Designing a minibinder for holo-[acyl-carrier-protein] synthase

The target is a gammaproteobacterial holo-[acyl-carrier-protein] synthase, the enzyme that attaches phosphopantetheine to acyl carrier protein. The binding site lies mostly on its strands and mixes nonpolar side chains with polar and acidic ones.

Target sequence: MIGLGTDIIKTSRIEAALSRHGDRFVHRILSAGERVRYRPGDVHFLAKSFAAKEAVAKALGTGFREGIGWRHIIIERDTLGAPVVRLEGAAAKRLIKIGGKRVLLSIADEYDCALAHAAVV

Starting binder, 66 residues: SDLRRRFVRHAMRLFERIGGVELVVAYYVAHPELRPPAANLHAVVREAERRGQRVSDETRRKLAAF

Backbone model:
């Protein structure tokens, strides 16, 4: 185990960001491939994505610094529905730099928040 | 309380895969700037013990200082 990260986000913060910034917020957080699965106004989808990416960035040891951006961290699902992390750009380079092989991720939501835990192994 | 229980449950699913709660505490000793709230970590350690993980006295002492 090389790194750990956790994050919790209130859905009200996601609602506020959508109200203030609209699609700019969505495009900041989600890659084009991820947006295919997003329905406009799906606050819980965005909250889960937000918490997952924050947790992953923390597990890389940097957060969203050193050129690591939201769209460099891509949350996918396997055939059983479990979250799978794909890294691109500066995030992928960081994984290699710290000697990591992959990122493990757990995501959950509640009516008023989403939470995530990530580990670099 | 409900949020803490959800945190603990999801944390345990991941932490058991990466080598257990001893490694988690050791990591956060070395990286204090990344620590989640101490109450959440204490709850994770208590749940690990309930599930049968052995938690050393050294780890308990370190966690108490958080």
């Amino acid at each position: 185990m090389i790194g750990l990260g956790t994050d919790i986000i209130k859905t009200s913060r996601i609602e506020a960001a959508l109200s203030r910034h609209g699609d700019r917020f969505v495009h900041r957080i989600l890659s084009a491939g991820e947006r295919v699965r997003y329905r406009p106004g799906d606050v819980h989808f965005l909250a889960k994505s937000f918490a997952a990416k924050e947790a992953v960035a923390k597990a890389l040891g940097t957060g969203f610094r050193e050129g690591i951006g939201w769209r460099h961290i891509i949350i996918e699902r396997d055939t059983l529905g479990a979250p799978v992390v794909r890294l691109e750009g500066a995030a992928a380079k960081r994984l290699i730099k710290i000697g990591g092989k992959r990122v493990l991720l757990s995501i959950a939501d509640e009516y008023d928040c989403a939470l995530a835990h990530a580990a670099v192994v | 309380s409900d949020l803490r229980r959800r945190f603990v449950r999801h944390a345990m699913r991941l932490f058991e895969r990466i080598g257990g709660v001893e490694l988690v505490v050791a990591y956060y000793v070395a990286h204090p700037e990344l620590r989640p709230p101490a109450a959440n970590l204490h709850a994770v350690v208590r749940e690990a013990e309930r599930r049968g993980q052995r938690v050393s006295d050294e780890t308990r002492r370190k966690l108490a200082a958080f």

All structures and binding effects here are model predictions, not experimental results. The binder's first helix runs across the site from target E110 past target H117 to target M1, while its second helix covers target L4. Residues belong to the binder unless marked as the target's. Each mutant is built on and compared with the reference, the best design so far, initially the starting binder.

What happens with F7D, L14I and V24L?

Prediction: The set is strongly deleterious. In the reference, F7 rests on target T6 and H117, L14 on target L104 and H117 through A119, and V24 on target L4. The mutant cannot be placed reliably. Burying a charged aspartate may be costly, but no edit is isolated.

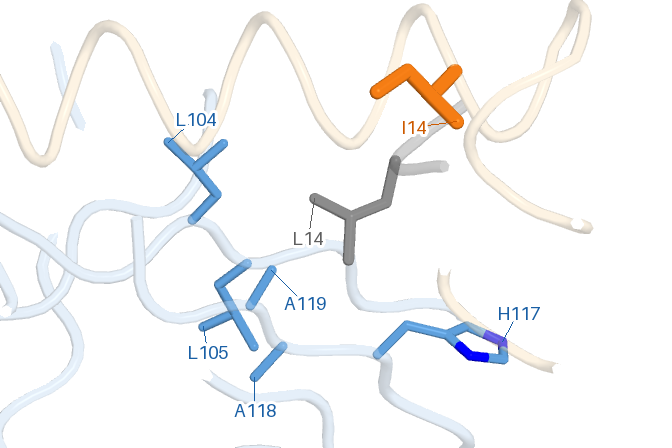
L14I overlaid on the reference pose, old side chain gray and new orange, with target L104, H117 and A119 in blue. Throughout, dashed lines are the polar contacts of just the one model drawn; some don't hold up in repeat predictions, and the text doesn't count them.

How do H10L, V24L and Y28E fare?

Prediction: This is a far poorer predicted binder, with no dependable pose. H10 ordinarily meets target A108, while V24 and Y28 cover target L4 from the second helix. Glutamate plausibly suits that leucine poorly, though the other edits may contribute.

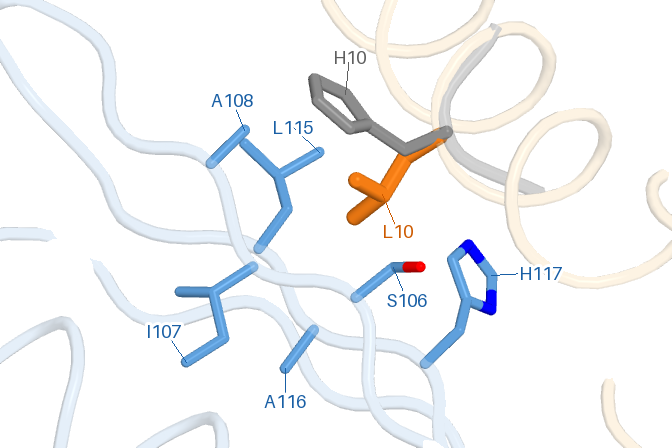
H10L beside target S106, I107 and A108.

What about D2R, A11L and R17Q, all in the first helix?

Prediction: Together they are harmful. Beforehand, D2 has no lasting contact, A11 sits against target H117, and R17 grazes target L104. Leucine may crowd the surroundings of position 11, but the mutant's placement is too uncertain to tell.

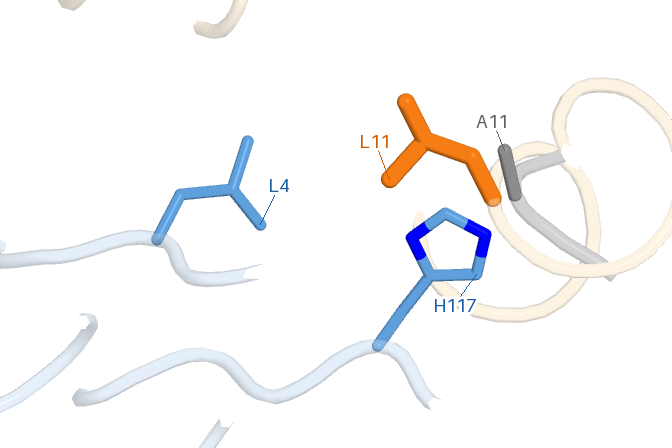
A11L near target L4 and H117.

What does D2R do alongside I18V?

Prediction: The pair is helpful, and both edits enter the reference. Unlike D2, R2 forms a salt bridge with target E110 and leans on target Y111. The smaller V18 keeps target M1 but loses target L4 and A119, and L3 leaves target I8. The new charge pairing probably outweighs these losses.

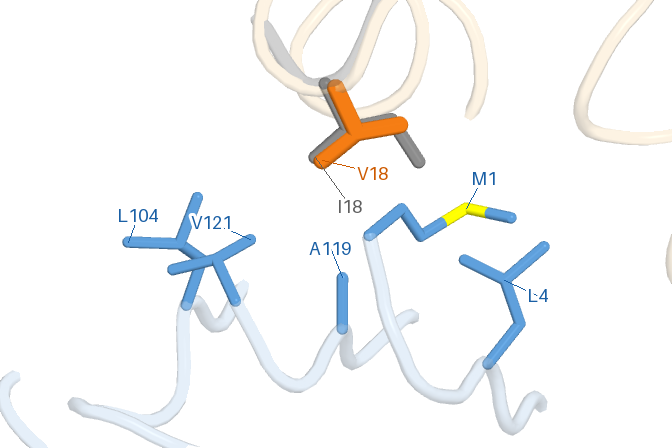
I18V with target M1, L4 and A119.

How does L14T compare?

Prediction: The mutant is a poorer predicted binder. Leucine reaches from the first helix to target L104, H117, A118 and A119, whereas threonine retains only target H117. A short, polar side chain seems to cover this largely nonpolar patch inadequately.

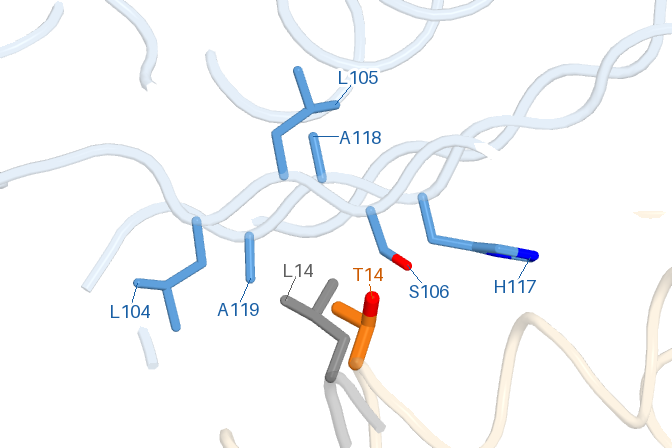
L14T facing target L104, H117, A118 and A119.

What follows from A11M with R17A?

Prediction: The combination is deleterious. A11 contacts target H117, including through a backbone hydrogen bond, and R17 lies on target L104 near target R102. No trustworthy pose emerges for the mutant, so contacts cannot explain the result.

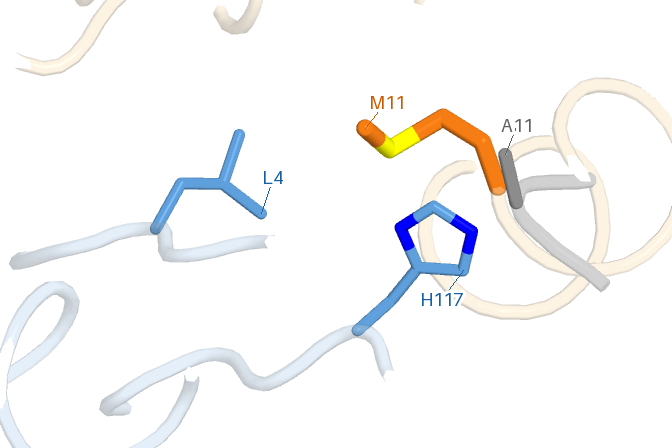
A11M beside target L4 and H117.

And A11M with F15I and V18I?

Prediction: This is a far better predicted binder and becomes the reference. M11 stays against target H117 without the backbone hydrogen bond, I15 gives up phenylalanine's contact with target L4, and I18 touches target M1 as valine does. Elsewhere, R2 settles against target E110, while F7 loses target I8 and H10 loses target L115.

These contacts do not explain so large a gain. Both earlier mutants that enlarge position 11 retain F15, one helical turn away, so trimming it may make room for methionine.

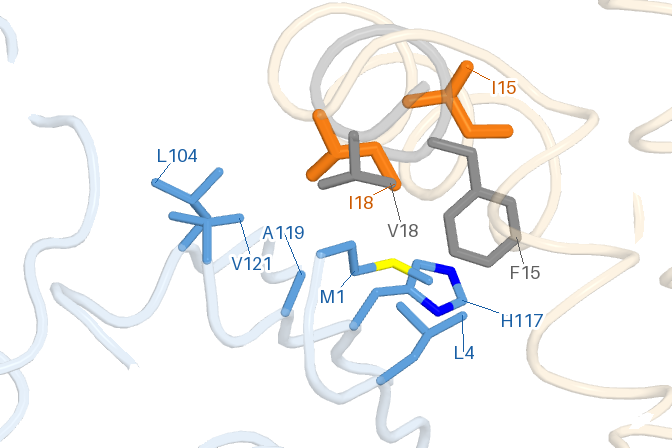
V18I and F15I near target M1, L4 and A119.

What is the effect of I18V with L23F?

Prediction: The pair is very harmful. Position 18 still touches target M1, which position 23, in the second helix, only brushes before and after. L14 loses target L105, but such modest changes leave the decline unexplained.

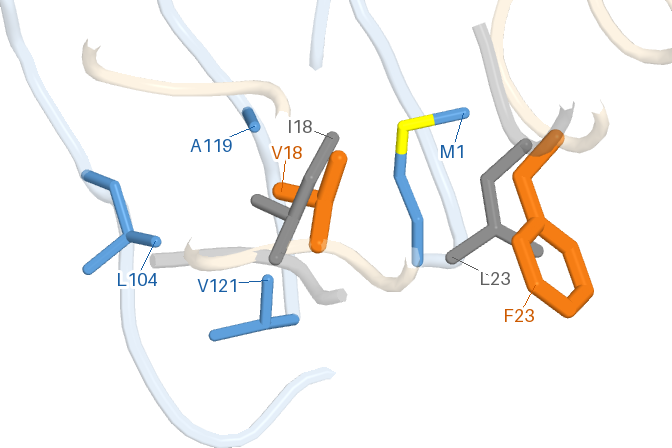
I18V and L23F with target M1 and A119.

Does R17K change anything?

Prediction: The edit is essentially neutral and is not kept. Lysine preserves arginine's contact with target L104 and no longer sits close to target R102, though it remains positively charged.

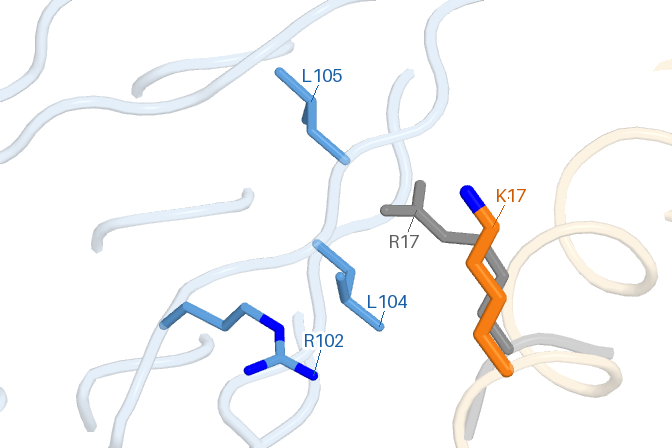
R17K near target R102 and L104.

What about R17A alone?

Prediction: It is beneficial and joins the reference. Alanine only skims target L104 and V121, but removes the positive charge near target R102, plausibly relieving repulsion more fully than lysine does. Packing also shifts: R6 gains target A108, M11 target L4 and I18 target A119, while L14 loses target L105 and A118.

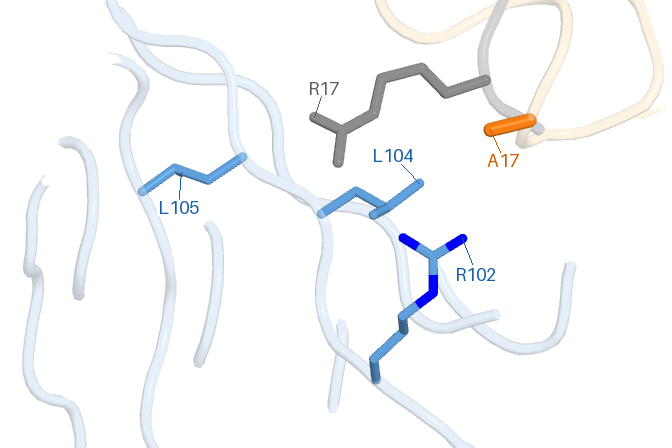
R17A near target R102 and L104.

How do H10R and Y28L perform?

Prediction: They make a much poorer predicted binder. H10 hydrogen-bonds to target S106 and the backbone of target I107. Arginine keeps the backbone-mediated bonds and adds packing on target S106 and L115, but loses the side-chain bond to that serine. L28 still meets target L4, while V24 loses it amid other shifts. A looser second helix could matter as much as the bulkier residue at position 10.

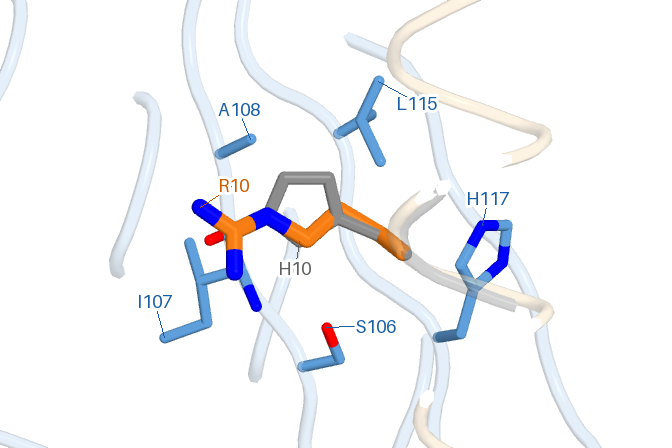
H10R among target S106, I107, A108 and L115.

What do H10S and L34Q bring?

Prediction: The edits are harmful. Serine keeps the backbone hydrogen bond with target S106 and bonds to target H117, but loses histidine's other links to target S106, I107 and A108. R13 picks up bonds to target S106 and I107. In the loop, Q34 only grazes target K58, where leucine rests against it. Reduced packing at either position may be responsible.

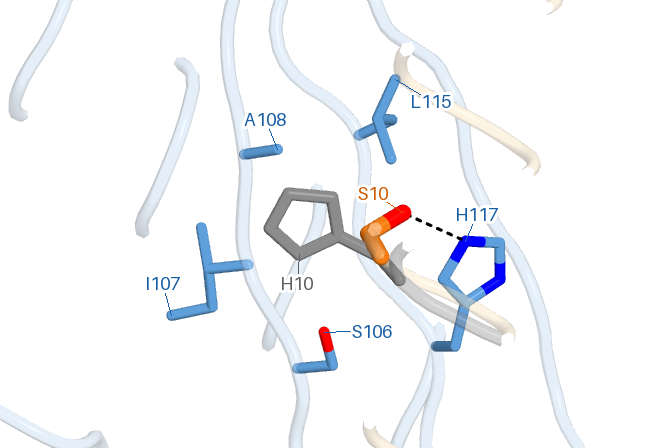
H10S with target S106, I107 and H117.

What results from H10V, M11S and R13L?

Prediction: The set is harmless but offers no clear gain, so the reference stays. Valine trades some of histidine's hydrogen bonds for packing on target S106 and L115. S11 replaces methionine's packing with a hydrogen bond to target H117, and position 13 stays marginal to target S106. F7 loses target H117, while L14 gains target L104 and A118. These exchanges may roughly cancel.

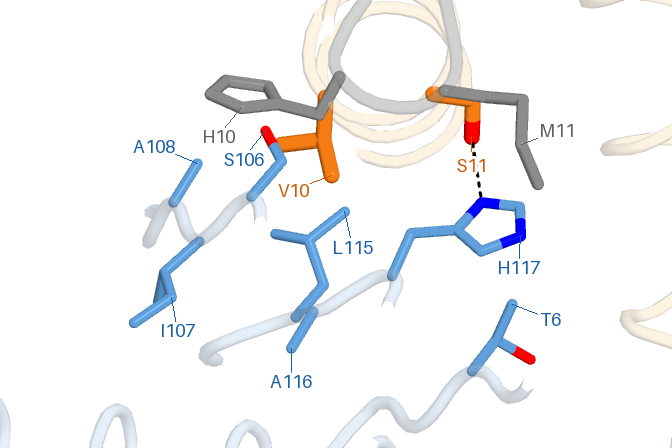
H10V and M11S beside target S106, L115 and H117.

How does L14R fare?

Prediction: It is severely deleterious. Leucine now lies against target S106 and H117, and with arginine the binder has no reliable placement. Together with L14T, this suggests that the position needs a nonpolar side chain.

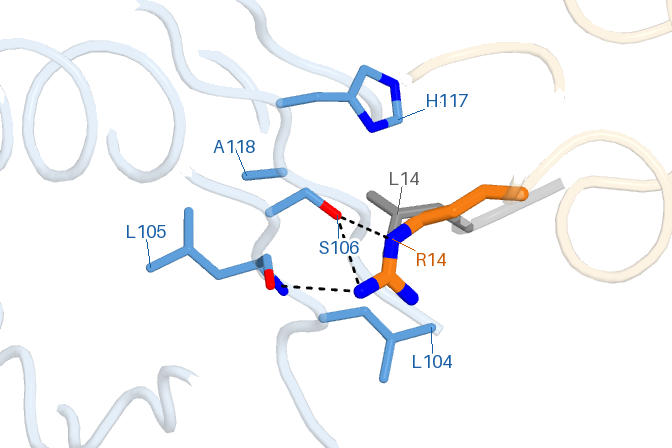
L14R facing target L104, S106 and H117.

What happens with F7Y, V24W and Y28S?

Prediction: A far poorer predicted binder results, and its pose is uncertain. F7 normally nestles among target T6, L115 and H117, while V24 and Y28 cover target L4. An added hydroxyl, an oversized tryptophan or a missing ring could each disturb that fit.

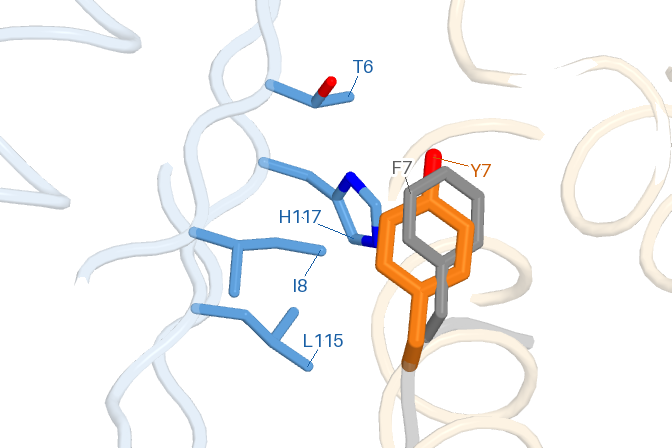
F7Y overlaid on the reference pose, with target T6, I8, L115 and H117.

What do L3H and I18L do?

Prediction: They are highly harmful. Near the start of the first helix, histidine keeps leucine's contact with target C113 but exchanges target I8 for target E110 and a hydrogen bond to target D112. L18 retains target M1 and A119 and adds target L4, while R6 loses target A108. Lost nonpolar packing may matter, but the contacts do not clearly account for the decline.

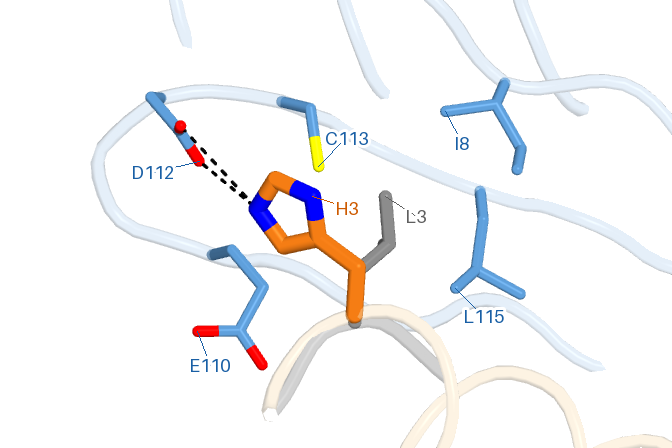
L3H among target I8, E110, D112 and C113.

Which design comes out best overall?

It carries D2R, A11M, F15I and R17A, and is a far better predicted binder than the start, with a confidently modelled interface.

Final sequence: SRLRRRFVRHMMRLIEAIGGVELVVAYYVAHPELRPPAANLHAVVREAERRGQRVSDETRRKLAAF

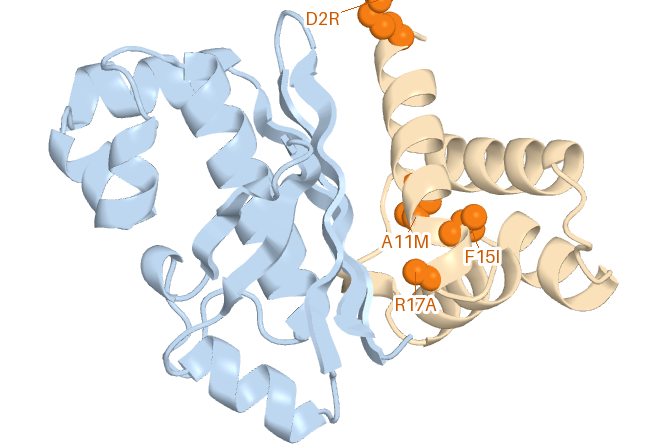
The final complex, target pale blue and binder pale orange, with side chains that differ from the start as orange spheres.

What does this target want from a binder?

The predictions favor a largely nonpolar first-helix face: L3 on target I8 and C113, F7, M11 and L14 around target H117, and I18 on target M1 and A119. From the second helix, V24, Y27 and Y28 cover target L4. H10 supplies hydrogen bonds to target S106 and I107, although valine is tolerated there alongside S11 and L13.

At the edges, they favor arginines at positions 2 and 6 beside target E110, and a small, uncharged residue at 17 near target R102. They argue against polar or charged residues at 14. Less certainly, since the edits come in groups, they disfavor replacing L3, F7, V24 or Y28, or pairing a large residue at 11 with F15.